Substitutions in a nanobody against a thioesterase domain-containing protein from Bacteroidales

The target is a thioesterase domain-containing protein from Bacteroidales, and the binder is a nanobody; residues are numbered sequentially along each chain as shown.

Target sequence: MEEYLQQLSESCRHTLVEWLGMEFTAIGEGWLEVRMPVDHRTCRPDGALHGGANMALAETVSGALSSISVPRELRYQVYGIEINGNHIKRASGRYVTGKAFFLHKGRRTHVVQVEIRDEDNTLITVNRVTNMVVEG

Starting nanobody: QVQLQESGGGLVQAGGSLRLSCVASGRTTIFDPMVWFRQAPGKERKFVAAIRADETEYAESVKGRFTISRDNAKNTVHLQMNSLKPEDTAVYYCHSQKFMGTSEYWGKGTQVTVSS

The predicted pose of the binder on its target:
Amino acid sequence: MEEYLQQLSESCRHTLVEWLGMEFTAIGEGWLEVRMPVDHRTCRPDGALHGGANMALAETVSGALSSISVPRELRYQVYGIEINGNHIKRASGRYVTGKAFFLHKGRRTHVVQVEIRDEDNTLITVNRVTNMVVEG
Amino acid sequence: QVQLQESGGGLVQAGGSLRLSCVASGRTTIFDPMVWFRQAPGKERKFVAAIRADETEYAESVKGRFTISRDNAKNTVHLQMNSLKPEDTAVYYCHSQKFMGTSEYWGKGTQVTVSS
């Protein structure tokens, strides 16, 4: 399992995921976690974690969850078509973790919730992402 | 950009074996699905076998006879085809899709002909 997560993170090298320091940290049945640093890569000028960085985290973990969850015998393409989020509190500490889990896993659509929490387990941002699953 | 090149096709007697290879050039990961399809003359292209990471799937018609495998060092996917039948005659295509992306890639295909 730890090797799988390492390979998943490796698959995202030379992308926005690597640029923002994201790492895949945990996986289970129908859920996935990504950790993102709170530092100069992800913060606003005042030092607070950028809300846009949280949206990028949500997009990343939800997209990955959908992409590893589609059947591999058909040519499925996964498109993110909508993301919304509410920024609840400022993050404290050096990292936040986004946990994605399915609210709906249909043949043509996935609805994924992402909860982003800091090291104290405080809810920082909550997102809902709709991913479209298209057969080629 | 990823480019896919198939090899290993040919003419073989029923009951025989062939090993197809698909070499990918360009940047790929083990989470890019690598899929074999086949197309007989006048027929639709049909799924044969797929591999993504260490997970494999097979069409029911080839289970037990075909094995898909990956050689990461050579960036190559193989399709070992045993106990070949005339109905396996087709052009075999290698296909891939970028993990967390929408780009897809097709090889040009390799002909497999199984004589009775």
């Amino acid at each position: 399992m730890e090797e799988y997560l390492q390979q998943l993170s490796e698959s995202c090298r030379h992308t926005l995921v690597e640029w923002l320091g994201m790492e895949f940290t945990a996986i289970g049945e129908g859920w996935l976690e990504v950790r993102m640093p709170v530092d100069h890569r992800t913060c606003r000028p005042d030092g607070a974690l950028h809300g846009g960085a949280n949206m990028a985290l949500a997009e990343t973990v939800s997209g990955a969850l959908s992409s590893i969850s589609v059947p591999r015998e058909l040519r499925y393409q996964v498109y993110g078509i909508e993301i919304n989020g509410n920024h609840i509190k400022r993050a404290s500490g050096r990292y936040v973790t986004g946990k994605a889990f399915f609210l709906h896993k249909g043949r043509r659509t996935h609805v994924v919730q992402v909860e982003i929490r800091d090291e104290d387990n405080t809810l920082i941002t909550v997102n809902r992402v709709t991913n479209m699953v298209v057969e080629g | 950009q990823v480019q896919l090149q198939e090899s290993g096709g040919g003419l073989v007697q029923a009951g025989g074996s062939l090993r197809l290879s698909c070499v990918a050039s360009g940047r790929t990961t083990i989470f890019d699905p690598m899929v074999w399809f086949r197309q007989a003359p006048g027929k639709e292209r049909k799924f044969v076998a797929a591999i993504r990471a260490d997970e494999t799937e097979y069409a029911e018609s080839v289970k037990g006879r075909f094995t898909i495998s990956r050689d990461n060092a050579k960036n190559t996917v193989h399709l070992q085809m045993n106990s070949l039948k005339p109905e396996d005659t087709a052009v075999y295509y290698c296909h891939s899709q970028k993990f967390m992306g929408t780009s897809e890639y097709w090889g040009k295909g390799t002909q497999v002909t199984v004589s009775s």

Every structure here, and every gain, loss or tie, is a computed estimate and not a laboratory measurement.

The first step made two substitutions, arginine 52 to aspartate in CDR2 and methionine 100 to leucine in CDR3. In the starting design, the side chain of Arg52 hydrogen-bonded to the backbone of the target's Ser67, Ile68 and Val70, while sitting close to the like charge of target Arg72. Met100 lay against target Thr60, Gly63 and Ala64. The double variant's predicted affinity probably sank far below the running best, so the starting design stayed in place. The model gave no dependable placement for the new side chains. One likely reason is that aspartate, shorter and oppositely charged, could not replace arginine's hydrogen bonds, though the two changes were not separated.

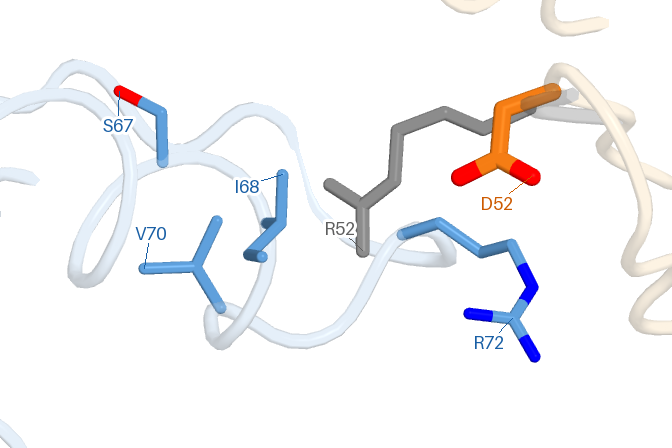
Close-up of arginine 52 to aspartate, laid onto the earlier design's pose, with target Ser67, Ile68, Val70 and Arg72; the old side chain is gray, the new one orange and the target's residues blue. In every panel, a dashed line is a polar contact in that particular model; the description keeps to bonds found in a majority of the models.

The next step paired phenylalanine 99 to leucine with methionine 100 to serine, both in CDR3. Phe99 had packed against target Leu8, Ser67 and Ile68, and Met100 against Thr60, Gly63 and Ala64. The interface with the target after this pair was plausibly far less stable by prediction, and neither substitution was kept. No reliable contacts could be read from the model. Serine is small and polar, so the pair probably gave up greasy surface, but the share owed to each change is unknown.

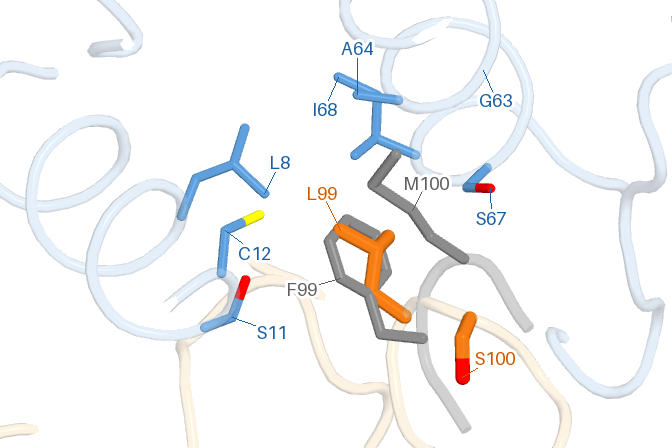
Close-up of phenylalanine 99 to leucine and methionine 100 to serine, with target Leu8, Ser11, Cys12, Gly63, Ala64, Ser67 and Ile68.

Then came threonine 102 to isoleucine, also in CDR3. Thr102 hydrogen-bonded through its own backbone to target Gln77 and packed against target Tyr79. Against the running best, the isoleucine variant roughly tied on predicted affinity, and the running best was left as it was. Ile102 kept the backbone hydrogen bond and the contact with Tyr79, and added packing on Gln77. The likely reason for the tie is that the backbone bond does not depend on which side chain is present.

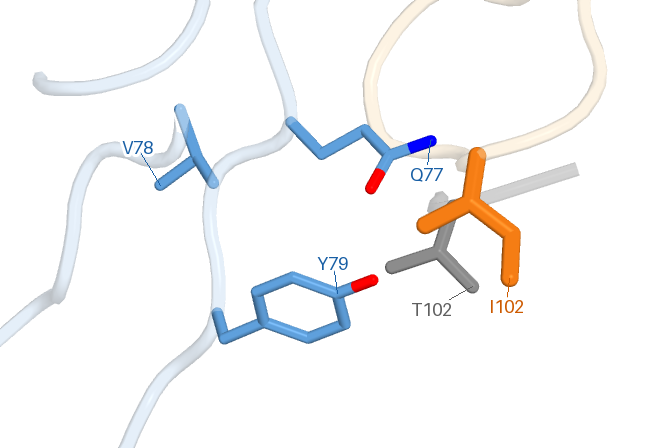
Close-up of threonine 102 to isoleucine, with target Gln77, Val78 and Tyr79.

The following step was threonine 29 to glutamate, in CDR1. Thr29 packed against target Ser11. Carrying glutamate 29, the nanobody was probably a weaker binder than the running best, according to the prediction, and the substitution was dropped. The new side chain had no trustworthy position. Placing a negative charge near the target's own Glu10 may have been part of the problem.

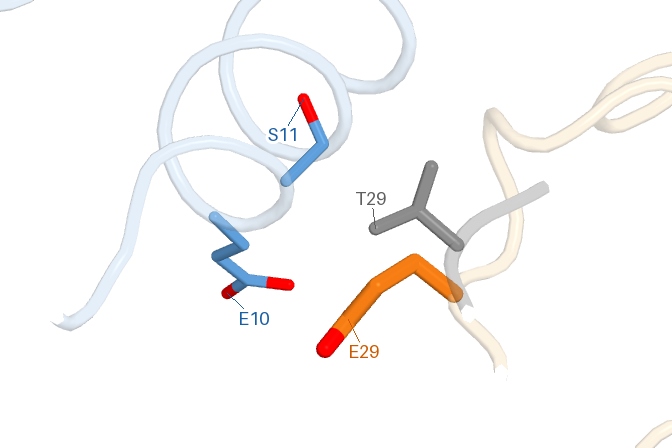
Close-up of threonine 29 to glutamate, with target Glu10 and Ser11.

Next, threonine 29 to tyrosine was combined with glutamine 97 to leucine in CDR3. Thr29 still rested on target Ser11, while the Gln97 side chain hydrogen-bonded to the backbone of target Tyr76 and packed on Gln77. Following this pair, the nanobody was predicted to bind the target much less tightly, so neither change went forward. The modelled complex was too uncertain to show new contacts. Leucine's side chain cannot hydrogen-bond, which probably cost the link to Tyr76, though the tyrosine may have contributed too.

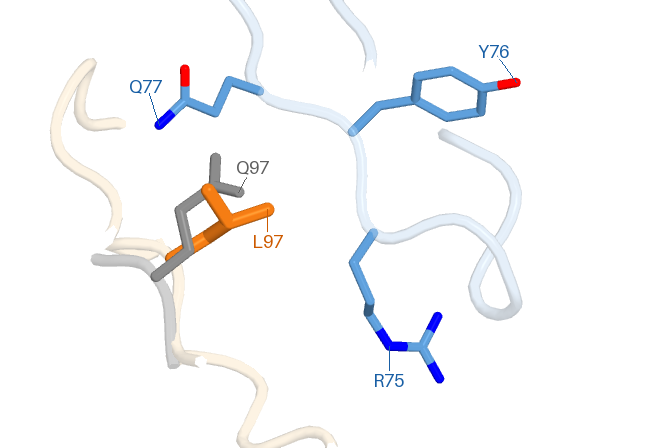
Close-up of glutamine 97 to leucine, with target Arg75, Tyr76 and Gln77.

The next pair was in CDR1: phenylalanine 31 to tyrosine and valine 35 to leucine. Phe31 packed against target Tyr4, Gln7, Leu8 and Ser11, and Val35 made only slight contact with target Arg72. The pair's predicted affinity probably fell far below the running best, which kept Phe31 and Val35. Neither new residue could be placed with confidence. Both are somewhat larger than the residues they replaced, so crowding is a possible cause.

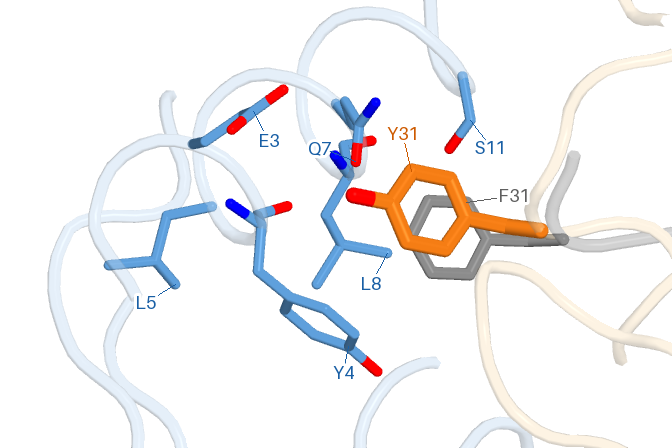
Close-up of phenylalanine 31 to tyrosine, laid onto the earlier design's pose, with target Glu3, Tyr4, Leu5, Gln7, Leu8 and Ser11.

Position 29 came up again, this time as threonine 29 to proline alone. The threonine's contact was the same packing on target Ser11. The interface with the target after this substitution was plausibly much less stable by prediction, and Thr29 was retained. No settled pose emerged. Proline is rigid and restricts the backbone, so it may have disturbed the shape of CDR1.

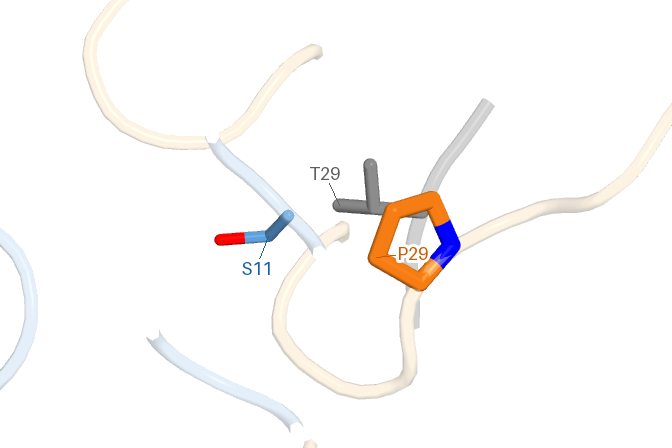
Close-up of threonine 29 to proline, with target Ser11.

The next step joined two CDR3 substitutions, histidine 95 to glutamate and methionine 100 to tryptophan. His95 packed against target Arg75, and Met100 against Thr60, Gly63 and Ala64. Against the running best, the double variant lost heavily on predicted affinity, and both original residues stayed. The new contacts could not be resolved. Glutamate's charge should in principle suit Arg75, so the bulk of tryptophan beside small Gly63 and Ala64 is the more obvious suspect, but the pair does not prove it.

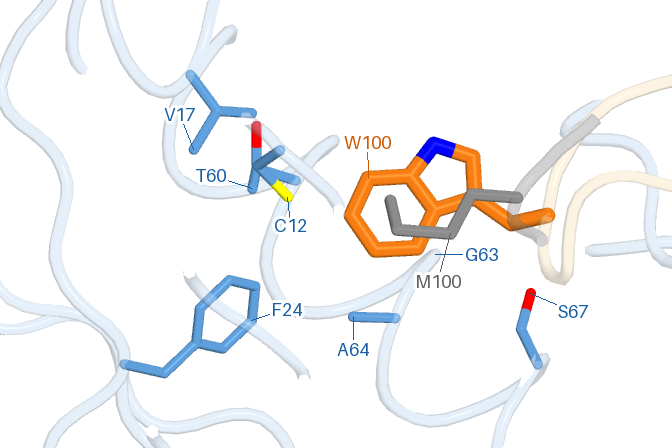
Close-up of methionine 100 to tryptophan, with target Cys12, Val17, Phe24, Thr60, Gly63, Ala64 and Ser67.

Then phenylalanine 31 to valine was tried alone. The phenylalanine packed on target Tyr4, Gln7, Leu8 and Ser11. Carrying valine 31, the nanobody was probably a stronger binder than the running best, according to the prediction, so Val31 was carried forward. Val31 still packed on Tyr4, Gln7 and Leu8. Elsewhere, the binder's Ala53 now met target Tyr4 and its Phe99 met target Phe24, while Arg52 lost its bond to the backbone of Val70 and Glu55 its packing on Arg72. The smaller side chain may have let neighbouring residues settle closer.

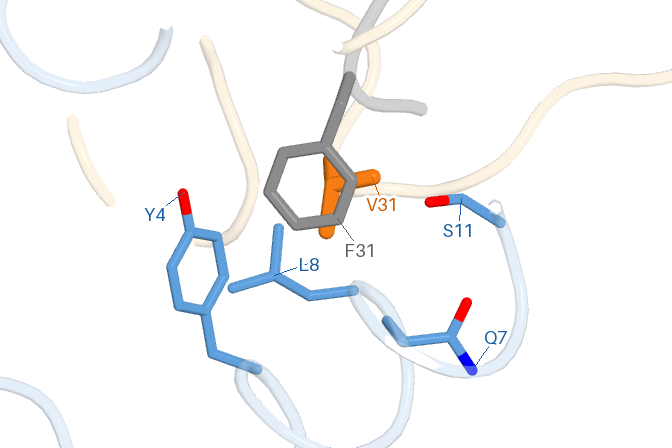
Close-up of phenylalanine 31 to valine, with target Tyr4, Gln7, Leu8 and Ser11.

With Val31 in place, phenylalanine 99 to methionine was next. Phe99 now packed on target Leu8, Phe24, Ala64 and Ile68. Following this substitution, the nanobody was predicted to bind the target less tightly, and Phe99 stayed. Met99 packed on target Ser67 and Ile68 and hydrogen-bonded through its backbone to Ser67. Binder Arg27 gained a bond to the backbone of target Arg13, while Met100 lost its contact with Gly63. Methionine is long and flexible, so it may cost more to hold in place.

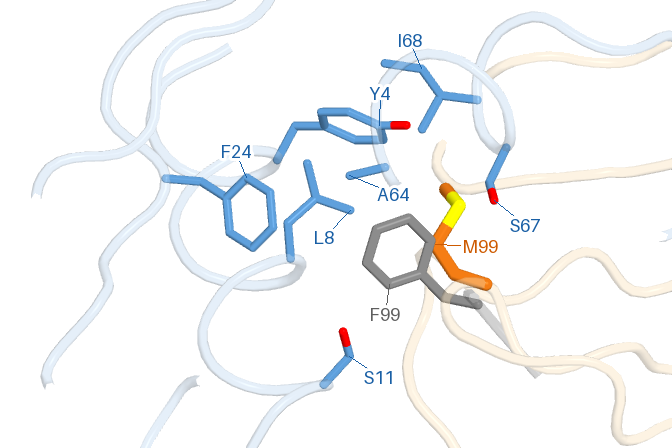
Close-up of phenylalanine 99 to methionine, with target Tyr4, Leu8, Ser11, Phe24, Ala64, Ser67 and Ile68.

The next step combined threonine 29 to serine with glutamate 57 to asparagine in CDR2. Thr29 lightly touched target Gln7 and Ser11. Glu57 formed a salt bridge with target Arg72, but also sat near the like charge of target Glu73. The pair's predicted affinity probably rose far above the running best, and both changes were carried forward. Ser29 kept the same light touch, while Asn57 hydrogen-bonded to Glu73. Binder Arg27 bonded to the backbone of Arg13, Val35 reached Glu73 and Phe47 reached Leu74; Ala50 lost Arg72, His95 lost its packing on Arg75 and Glu104 lost its hydrogen bond to Gln77. Removing a negative charge beside Glu73 is a plausible reason, though the serine was never tested apart.

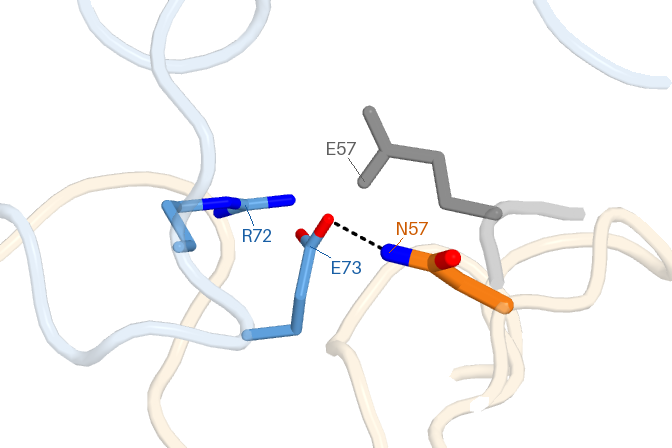
Close-up of glutamate 57 to asparagine, with target Arg72 and Glu73.

Valine 31 to threonine was then paired with alanine 50 to lysine in CDR2. Val31 packed on target Tyr4, Gln7 and Leu8, and Ala50 on target Glu73. The interface with the target after this pair was plausibly far less stable by prediction, and the running best did not change. The model offered no firm contacts. Threonine is close to valine in size but more polar, perhaps a poorer match for Leu8; lysine's part is unclear.

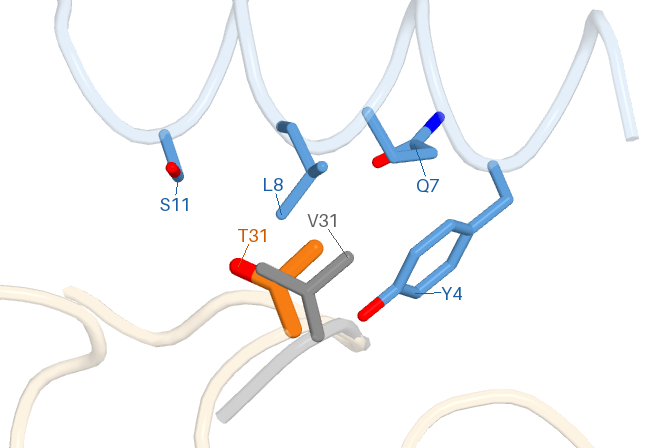
Close-up of valine 31 to threonine, with target Tyr4, Gln7, Leu8 and Ser11.

The step after that paired valine 31 to phenylalanine with methionine 100 to phenylalanine. Val31 had the same three target neighbours, and Met100 packed on target Ala64. Against the running best, the double variant lost badly on predicted affinity, so Val31 and Met100 remained. Neither ring could be located reliably. Both substitutions add a bulky aromatic ring, and one or both may have been too large for the space.

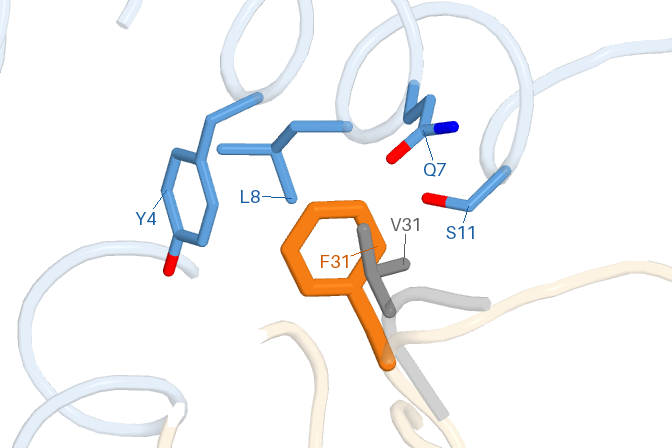
Close-up of valine 31 to phenylalanine, with target Tyr4, Gln7, Leu8 and Ser11.

Next came valine 31 to tyrosine with glycine 101 to serine in CDR3. Val31 still packed on target Tyr4, Gln7 and Leu8, while Gly101 had no steady contact with the target. Carrying both changes, the nanobody was probably a far weaker binder than the running best, according to the prediction, and neither was kept. The complex was again left unresolved. Tyrosine's extra size is one possible cause, and the loss of glycine's flexibility is another.

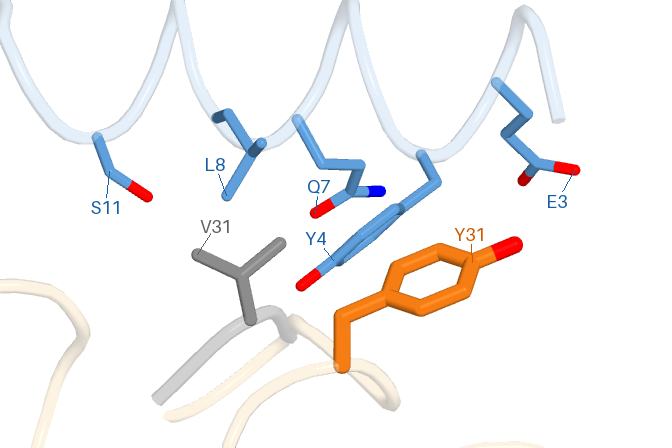
Close-up of valine 31 to tyrosine, with target Glu3, Tyr4, Gln7, Leu8 and Ser11.

Valine 31 to phenylalanine returned, now with asparagine 57 to glutamate, which restored the starting residues at both positions. Val31 had its usual three contacts and Asn57 its hydrogen bond to target Glu73. Following this pair, the nanobody was predicted to bind the target much less tightly, so Val31 and Asn57 stayed. Here the contacts were clear: Phe31 touched the same three residues, and Glu57 regained its salt bridge with Arg72 beside the like charge of Glu73. Arg52 again bonded to the backbone of Ser67 and Ile68 and packed on Ile68, but Val35 and Ala50 lost Glu73, and Phe47 lost Leu74. The returned repulsion near Glu73 probably contributed, along with any effect of the larger ring.

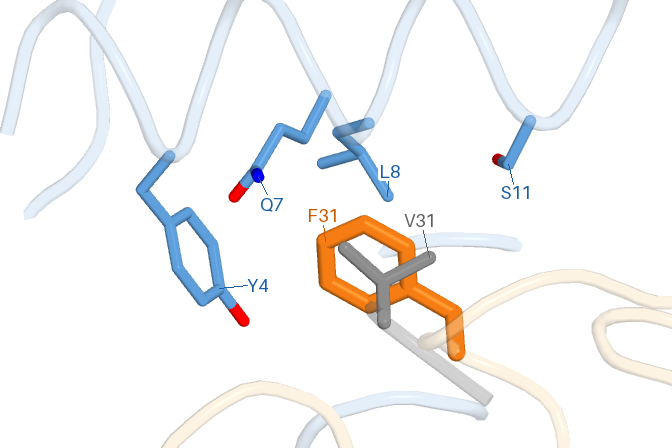
Close-up of valine 31 to phenylalanine, with target Tyr4, Gln7, Leu8 and Ser11.

The next substitution was proline 33 to arginine, in CDR1. Pro33 only grazed target Arg72. The variant's predicted affinity probably sank far below the running best, and Pro33 was kept. The arginine had no dependable position. A large positive side chain close to Arg72 would be expected to meet repulsion.

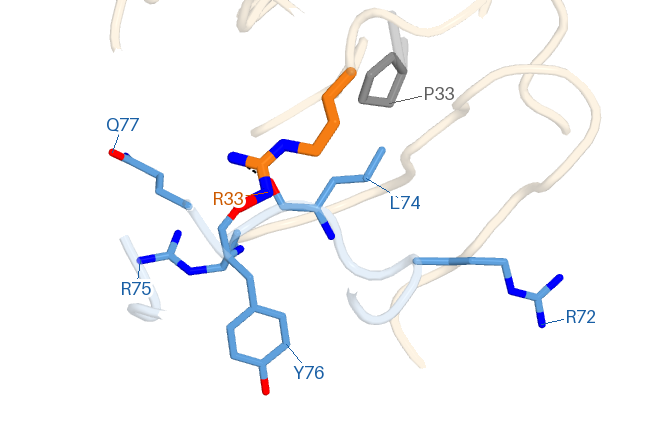
Close-up of proline 33 to arginine, with target Arg72, Leu74, Arg75, Tyr76 and Gln77.

Another CDR3 pair followed, histidine 95 to tyrosine and phenylalanine 99 to leucine. His95 barely reached target Arg75. Phe99 packed on target Leu8, Ser11, Cys12, Phe24 and Ile68, and its backbone hydrogen-bonded to Arg72. The interface with the target after this pair was plausibly more stable by prediction, and both substitutions were carried forward. Tyr95 packed on Arg75, Leu99 kept Ile68 and the backbone bond to Arg72, and binder Gln97 now packed on Arg72. Tyrosine's larger aromatic ring may have given Arg75 a better surface, but the pair does not show how much each change added.

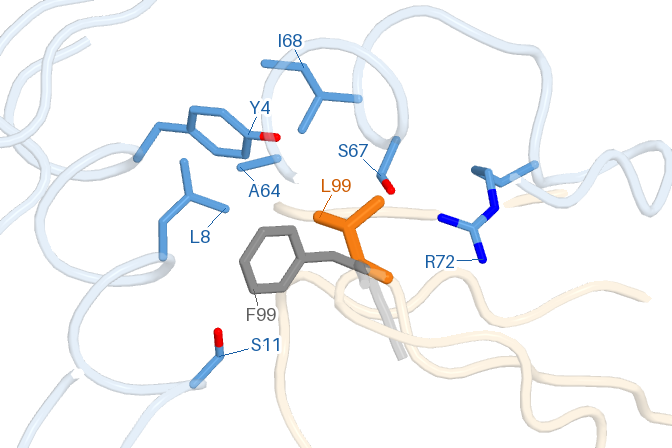
Close-up of phenylalanine 99 to leucine, with target Tyr4, Leu8, Ser11, Ala64, Ser67, Ile68 and Arg72.

That last variant was the overall best, predicted to bind far more strongly than the starting design. It carries Ser29, Val31, Asn57, Tyr95 and Leu99.

Final nanobody: QVQLQESGGGLVQAGGSLRLSCVASGRTSIVDPMVWFRQAPGKERKFVAAIRADETNYAESVKGRFTISRDNAKNTVHLQMNSLKPEDTAVYYCYSQKLMGTSEYWGKGTQVTVSS

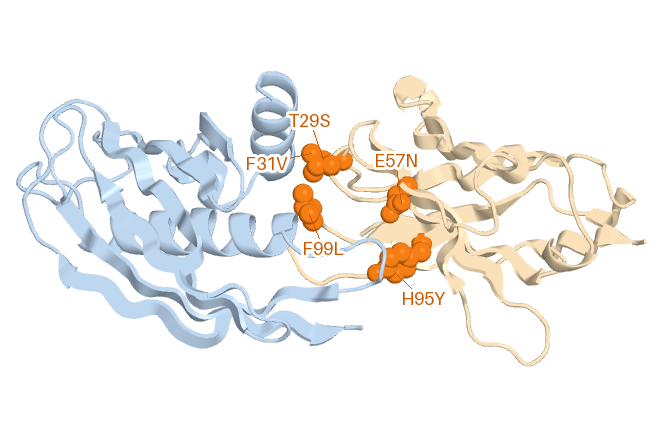
The whole final complex, with the target pale blue, the binder pale orange and the side chains that differ from the start shown as orange spheres.

What do the predictions favor against this target? At binder position 31, facing target Tyr4, Gln7 and Leu8, they favor a compact, greasy side chain. Valine beat phenylalanine on its own, and tyrosine, threonine and a return to phenylalanine all lost, though always alongside another change. Position 29 seems to want something small and neutral: glutamate and proline lost alone, tyrosine lost in a pair, and serine was part of a successful one.

Around target Arg72, Glu73 and Arg75, charge deserves the most care. Asparagine at 57 can hydrogen-bond to Glu73 without adding a like charge, and both pairs that changed this position agree with that choice. Arginine at 33, near Arg72, is best avoided. An aromatic residue at 95 looks suitable against Arg75, with tyrosine part of the last gain, while glutamate there lost alongside a tryptophan at 100.

In the rest of CDR3, Gln97 is worth keeping for its polar contacts, although leucine there was tested only in a pair. Position 99 wants a greasy side chain, but the choice depends on its surroundings: leucine failed beside Ser100 and succeeded beside Tyr95, while methionine lost alone. Met100 survived every challenge by leucine, serine, tryptophan and phenylalanine, all in pairs, so keeping it is sensible but not proven necessary. Position 102 tolerates either threonine or isoleucine, since the backbone bond to target Gln77 stays. Arg52 is the least certain case: replacing it failed in a pair, yet the final model shows no notable contact from it.